# Substitutions in a minibinder against a Kitasatospora acyl carrier protein

The target is an acyl carrier protein from Kitasatospora.

Target sequence: MSDRTAVATAPQTTEQIRGWLLDRVAHYLGRPSADLAGHLPLSGYGRESVYTFALCADIERVLRVPVHPTVIWNIDTVDGLAAYLGFRSARR

Starting binder sequence: SEEREILETALRAMNKYIRELEEIRRENPPGDDEPNPEYLGYSPREALRMFRKDRRKAIRLLKEA

Predicted structure:
Amino acid sequence: MSDRTAVATAPQTTEQIRGWLLDRVAHYLGRPSADLAGHLPLSGYGRESVYTFALCADIERVLRVPVHPTVIWNIDTVDGLAAYLGFRSARR
Amino acid sequence: SEEREILETALRAMNKYIRELEEIRRENPPGDDEPNPEYLGYSPREALRMFRKDRRKAIRLLKEA
């Protein structure tokens, strides 16, 4: 099995998920992750709103948690999304 | 390119959600203007308009990539 980011390297804790999310968002925006803090608002950005859909796909692929884009619209920050995903992932 | 791959991934996801919304509208035309909790209270018609707008932006960005 070689899920791309393999279970052994997949983030497990809320803090690991937070760091992973920051890296993914920085990657989509073409910016250093140091420029993006956990309070990064995910709504209201032109290009960033398009990348919300890529983020949903990456979350499902890596964390095995399906996430609808409306969840991201509602939560609106990396910190909140990490907490949500930490809860979803910890159930198994 | 990396940006191109990201945009293509986004487009595949957008098409999936748009197809889902189109099916909802086909199967329940009277509900097309009714708020839907799965879409934060937006109706299927409103959500489809929003997703299609984002898809047009993604297509434009892909042509520029």

All structures and binding effects described here are computed rather than measured.

## Trial 1: A10V/Y17F

In the starting binder's first helix, Ala10 touches target Val50, and Tyr17 lies against target Phe53, His68 and Pro69. The A10V/Y17F variant is predicted to bind worse, so the starting design remains the current lead. No reliable complex emerges, and contacts cannot show which substitution is responsible.

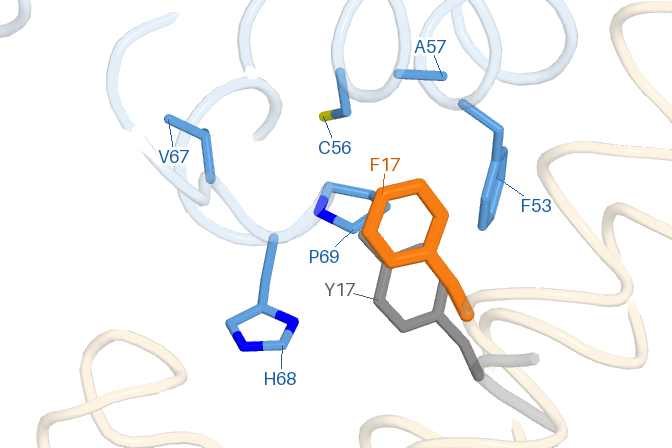
Y17F beside target Phe53, His68 and Pro69, with the old side chain gray, the new one orange and target residues blue. Dashes in these pictures mark polar contacts in a single prediction; the text counts only contacts that most of the models share.

## Trial 2: L40Q/I59R

Leu40, in the binder's loop, rests on target Thr70, Trp73 and Asn74, while Ile59, in its second helix, makes no lasting contact. L40Q/I59R is expected to enhance affinity greatly and becomes the current lead.

Gln40 hydrogen-bonds to target Thr70 and the backbone of Val71, and binder Tyr42 now reaches target Thr70 and Trp73. An amide may secure the loop through bonds that leucine cannot form. Arg59 stays out of the interface, although its contribution is not tested separately.

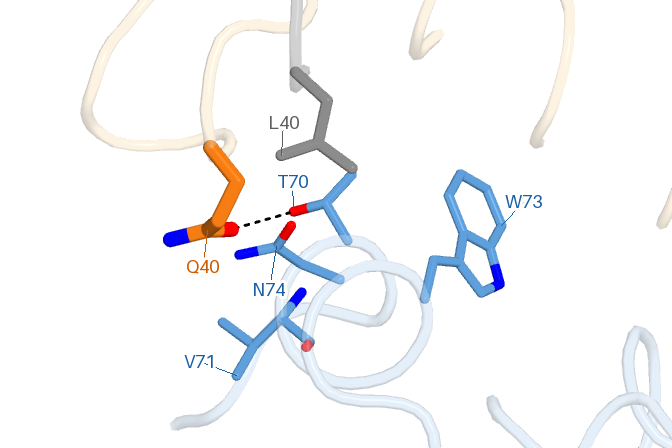
L40Q among target Thr70, Val71, Trp73 and Asn74.

## Trial 3: Q40T/A58W

Q40T/A58W shortens the binder's hydrogen-bonding Gln40 and enlarges Ala58, a second-helix residue touching target Val50. Predicted binding is far worse. Thr40 meets only target Trp73, while Trp58 spreads over target Ser49, Val50 and Phe53. Threonine may be too short to retain the hydrogen bonds, and the bulky indole may also shift the binder.

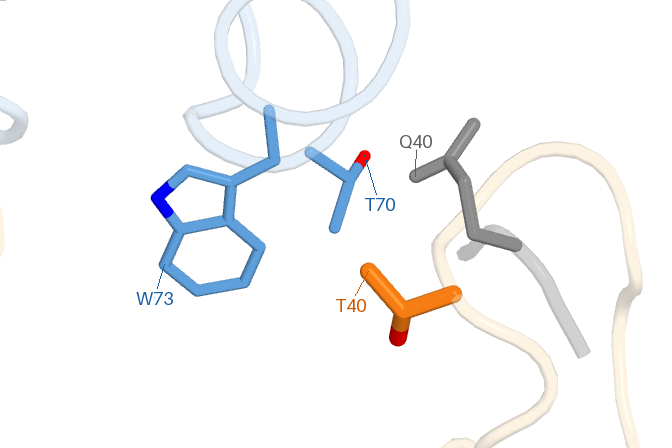
Q40T near target Thr70 and Trp73, with the old binder superimposed on the new pose.

## Trial 4: I6L/M50N

Ile6, in the binder's first helix, nestles against target His27, Tyr28 and Tyr51, and Met50, in its second, touches target Trp73. Together, I6L/M50N is expected to reduce affinity sharply. Leu6 trades target His27 for Ala54, and a salt bridge from binder Lys16 to target Glu60 disappears. Asn50 still meets the tryptophan, but a short polar side chain probably covers it poorly.

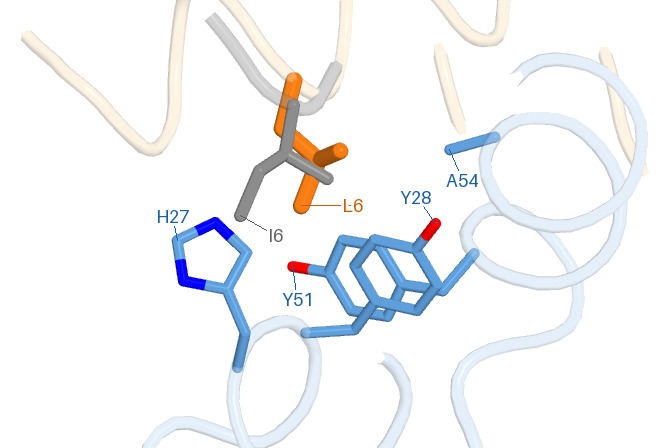
I6L with target His27, Tyr28, Tyr51 and Ala54.

## Trial 5: M14I/A47L

The binder's first-helix Met14 contacts target Val50 and Phe53, whereas its second-helix Ala47 has no stable partner. With M14I/A47L the design is predicted to bind better, and it becomes the current lead.

Ile14 keeps only target Phe53, and Leu47 reaches target Thr70 and Trp73. The added nonpolar contact plausibly outweighs the loss of the hydrogen bond between binder Gln40 and target Thr70, though either substitution could supply the gain.

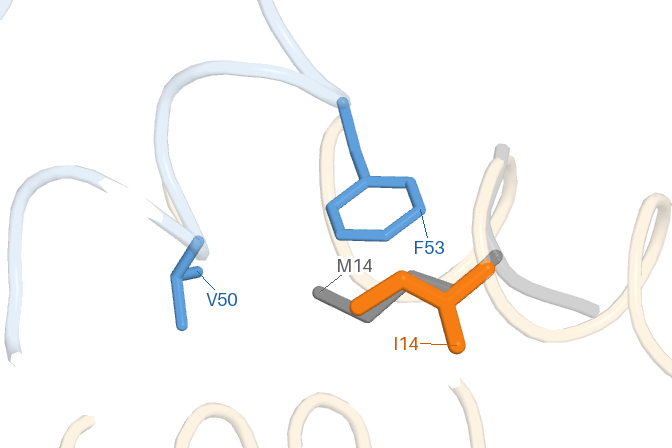
M14I next to target Val50 and Phe53.

## Trial 6: L47I/K57R

L47I/K57R alters binder Leu47, which lies on target Thr70 and Trp73, and second-helix Lys57, which lies on target Val50. Predicted affinity falls. Arg57 adds a hydrogen bond to target Ser49, but Ile47 loses target Trp73, suggesting that branching nearer the backbone denies it leucine's reach.

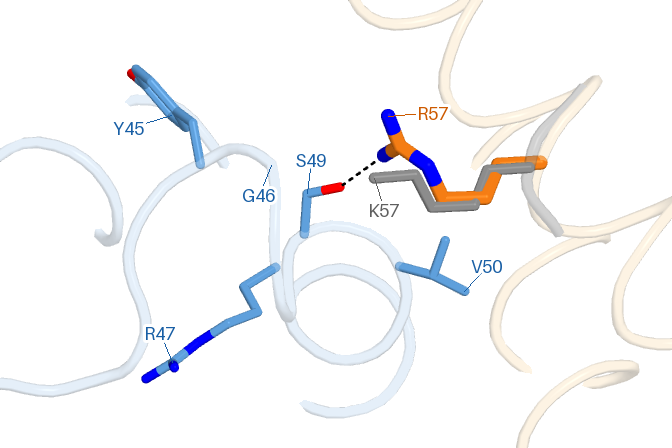
K57R near target Arg47, Ser49 and Val50.

## Trial 7: E2I/A58Q

Near the binder's N terminus, Glu2 grazes target His27, while binder Ala58 sits against target Val50. The E2I/A58Q pair is predicted to bind worse. Both new residues keep those partners, but binder Asp54 and Lys57 lose their packing against target Phe53 and Val50, respectively. The larger glutamine may nudge the second helix away.

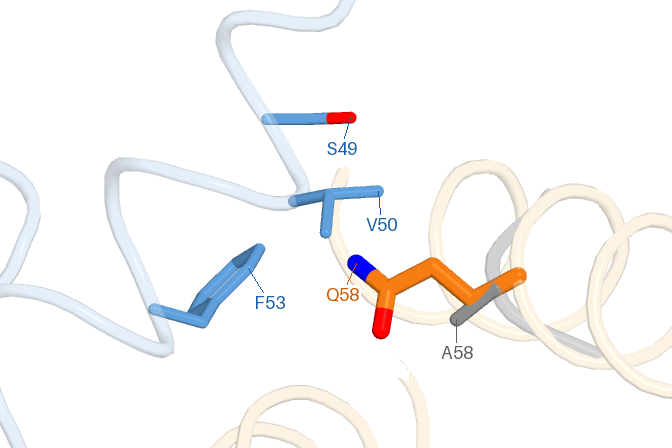
A58Q alongside target Ser49, Val50 and Phe53.

## Trial 8: T9M/A10W

Binder Thr9 skims target Ala54 and Ala57, and its neighbor Ala10 fits against target Val50 and Ala54. A large loss of affinity is predicted for T9M/A10W. The variant has no dependable binding pose, so contacts offer no explanation, but tryptophan is probably too large for the space that alanine occupies.

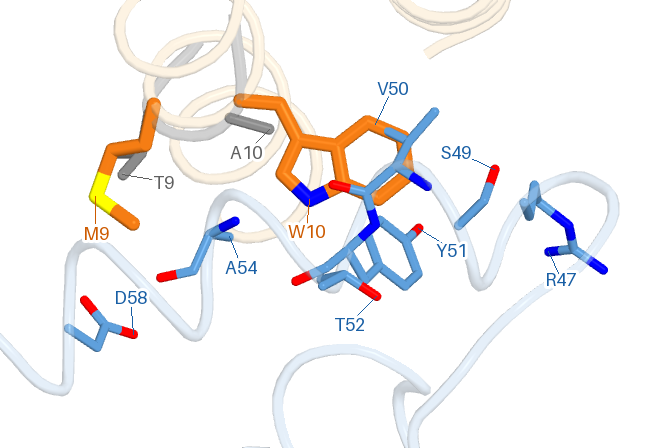
T9M/A10W superimposed on the earlier design's pose, near target Val50, Tyr51 and Ala54.

## Trial 9: Y39T/Q40A

In the binder's loop, Tyr39 contacts target His68, and Gln40 contacts target Thr70 and Val71. Shortening both with Y39T/Q40A is expected to reduce affinity. Each new residue reaches only target Thr70, the threonine faintly, so the loop seems to need longer side chains to cover this stretch.

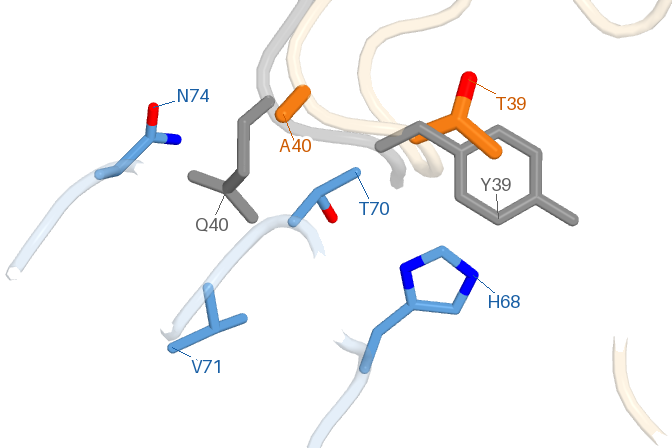
Y39T/Q40A with target His68, Thr70, Val71 and Asn74.

## Trial 10: I6S/Y42L

I6S/Y42L replaces binder Ile6, set against target His27, Tyr28 and Tyr51, and the binder's loop residue Tyr42, set against target Thr70 and Trp73. The result is predicted to bind worse. Ser6 hydrogen-bonds to target His27 but gives up Tyr51, and Leu42 retains only target Trp73. The new bond apparently cannot repay the lost packing.

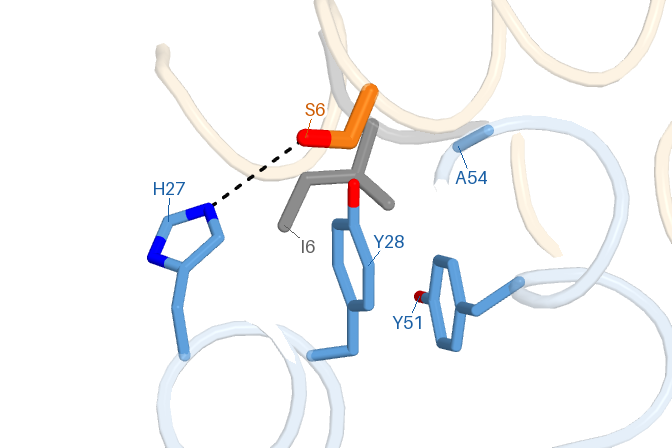
I6S facing target His27, Tyr28 and Tyr51.

## Trial 11: D54A/K63R

On the binder's second helix, Asp54 hydrogen-bonds to target Ser49 and touches target Phe53, while Lys63 has no persistent contact. D54A/K63R leaves predicted affinity about the same and is not carried forward. Ala54 still meets the phenylalanine and Arg63 remains unengaged, which suggests that the hydrogen bond is dispensable.

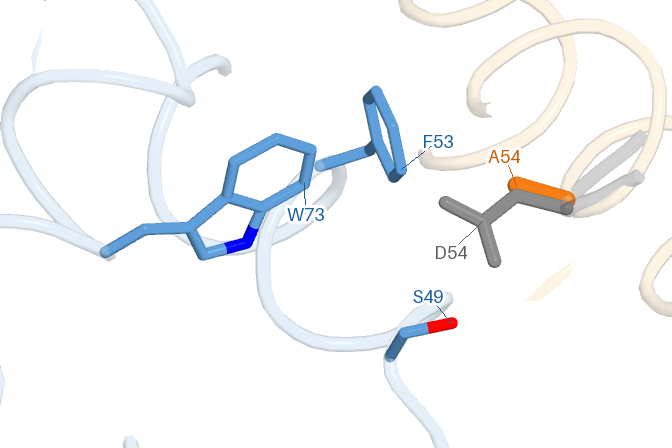
D54A near target Ser49, Phe53 and Trp73.

## Trial 12: I6L/Y17D

In the current lead, Tyr17 contacts target Phe53, His68 and Pro69 and hydrogen-bonds to the backbone of target Val67. I6L/Y17D changes it along with Ile6, the binder's partner for target His27, Tyr28 and Tyr51. Binding is predicted to be far worse, and no trustworthy pose is found. Placing a carboxylate on a largely nonpolar patch is probably costly, though I6L also accompanies the large decline in trial 4.

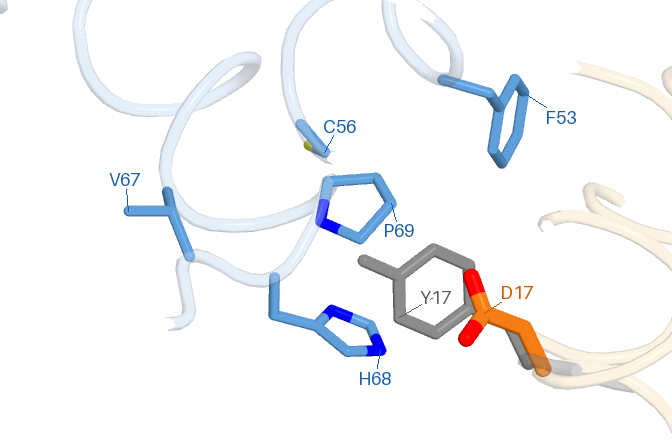
Y17D superimposed on the earlier design's pose, beside target Phe53, Val67, His68 and Pro69.

## Trial 13: Y17F/K57E

Y17F/K57E removes the hydroxyl linking binder Tyr17 to target Val67 and reverses the charge of binder Lys57, beside target Val50. Expected affinity is essentially unchanged, and the current lead stands. Phe17 preserves the ring's contacts and adds target Cys56, while Glu57 still touches target Val50. The ring therefore seems more important than its hydroxyl, making A10V the likelier cause of the loss in trial 1.

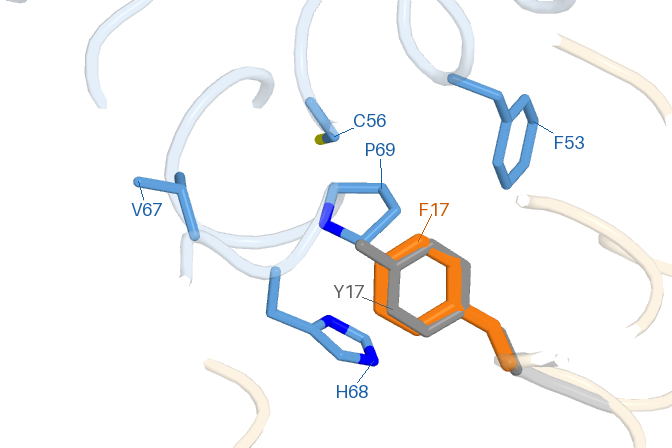
Y17F among target Phe53, Cys56, Val67, His68 and Pro69.

## Trial 14: A10V/F51L

Phe51, on the binder's second helix, spans target Phe53, His68, Pro69 and Trp73, and binder Ala10 abuts target Val50 and Ala54. A10V/F51L is predicted to bind much worse. Leu51 retains only target Phe53. Val10 gains that same residue, but binder Ala13 loses it. Leucine probably leaves a gap where the ring was, while valine may wedge the first helix outward.

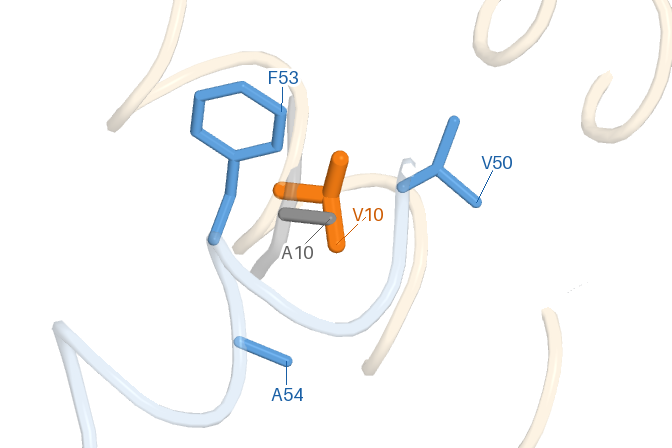
A10V against target Val50, Phe53 and Ala54.

## Trial 15: Y42Q/L61H

Binder Tyr42 covers target Thr70 and Trp73, while Leu61, near the binder's C terminus, brushes target Arg47 and Val50. Lower affinity is expected with Y42Q/L61H. Gln42 hardly reaches target Thr70, His61 has no lasting partner, and binder Leu47 loses target Trp73. The tyrosine ring may help organize its neighbors around that tryptophan.

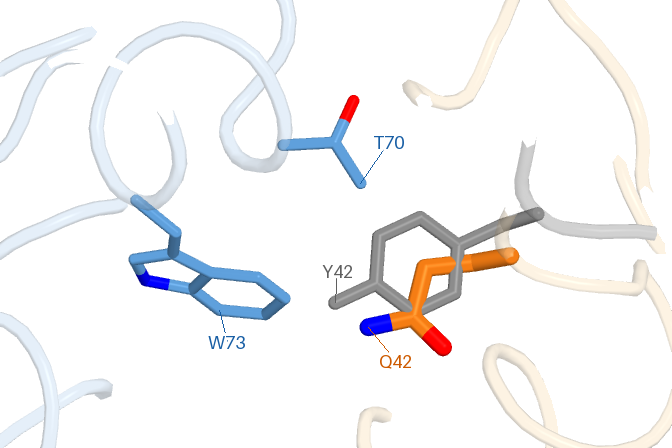
Y42Q beside target Thr70 and Trp73.

## Trial 16: Y42M/L47A

Binder Tyr42 and Leu47 both lean on target Thr70 and Trp73. Exchanging them in Y42M/L47A is expected to reduce affinity substantially. Met42 only grazes the tryptophan, and Ala47 falls out of contact. Binder Gln40 shifts toward target Trp73 and hydrogen-bonds to target Asn74, apparently without making up for the lost nonpolar cover.

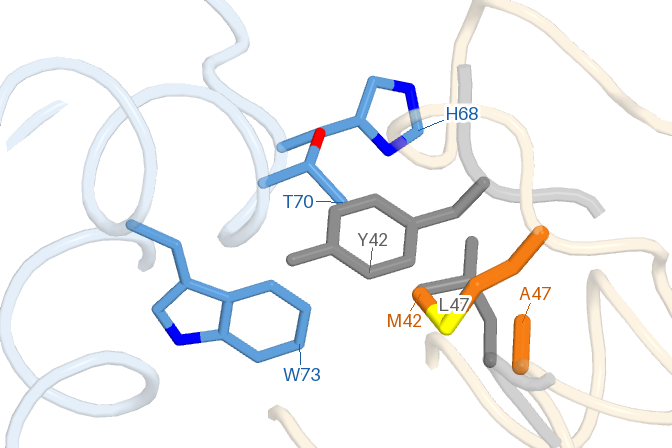
Y42M/L47A with target His68, Thr70 and Trp73.

## Trial 17: T9K/Y42W

T9K/Y42W changes binder Thr9, lightly touching target Ala54 and Ala57, and binder Tyr42, over target Thr70 and Trp73. The variant is predicted to bind about as well as the current lead, which is retained.

Trp42 keeps both partners, consistent with a preference for an aromatic ring. Lys9 forms a salt bridge with target Asp58 but also approaches target Arg24 and Arg61, so attraction and repulsion may cancel.

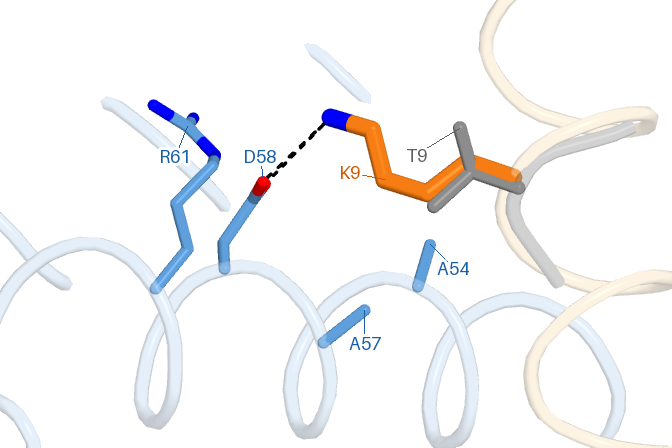
T9K near target Ala54, Ala57, Asp58 and Arg61.

## Trial 18: Y17I/D54A

Binder Tyr17 engages target Phe53, Val67, His68 and Pro69, and binder Asp54 engages target Ser49 and Phe53. Predicted affinity drops steeply with Y17I/D54A. Ile17 keeps only target Phe53 and Pro69, and Ala54 loses the bond to target Ser49. Because D54A is tolerated in trial 11, removal of the aromatic ring is the likelier cause.

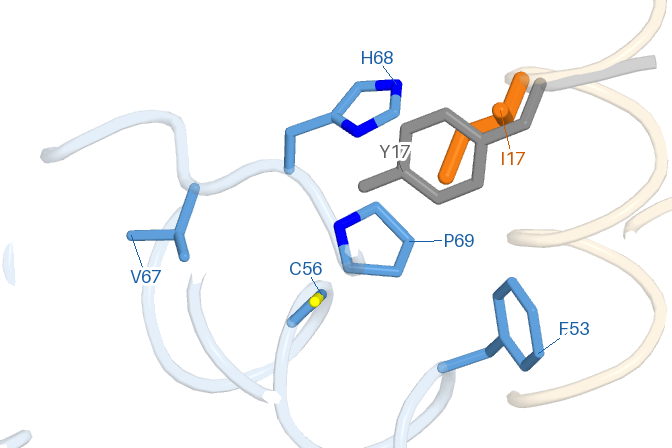
Y17I beside target Phe53, His68 and Pro69.

## The final design and what the predictions favor

The best design overall comes from trial 5. It carries M14I/L40Q/A47L/I59R and is predicted to bind far better than the starting binder, with a confidently modelled interface.

Final binder sequence: SEEREILETALRAINKYIRELEEIRRENPPGDDEPNPEYQGYSPRELLRMFRKDRRKARRLLKEA

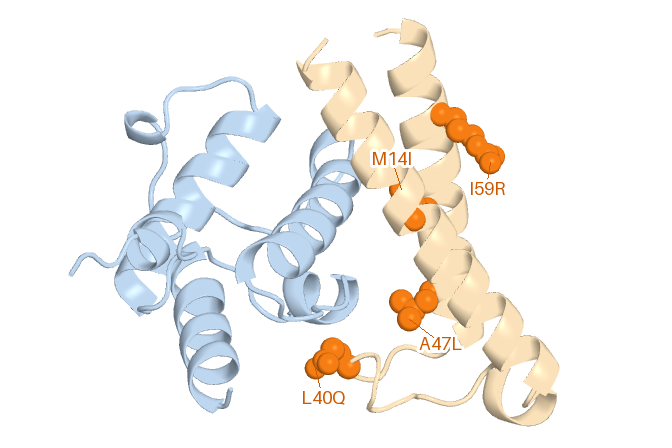
The whole final complex, with the target pale blue, the binder pale orange and side chains that differ from the start as orange spheres.

The predictions favor a binder that covers the target's Phe53, His68, Pro69, Thr70 and Trp73 with aromatic and nonpolar side chains. Since substitutions come in pairs, preferences at single positions remain inferences. On the binder, they point to tyrosine or phenylalanine at 17, phenylalanine at 51, tyrosine or tryptophan at 42, and leucine at 47. Glutamine at 40 suits target Thr70 and Val71, isoleucine at 6 fits target His27, Tyr28 and Tyr51, and alanines at 10 and 58 appear to let both helices lie close to target Val50.

The predictions disfavor enlarging those alanines, shortening the loop side chains at 39 and 40, or replacing the rings at 17, 42 and 51, even with aliphatic hydrophobic residues. Variants that add a hydrogen bond or salt bridge at binder positions 6, 9 or 57 bring no predicted gain, so close packing appears to matter more than extra polar contacts at the edges.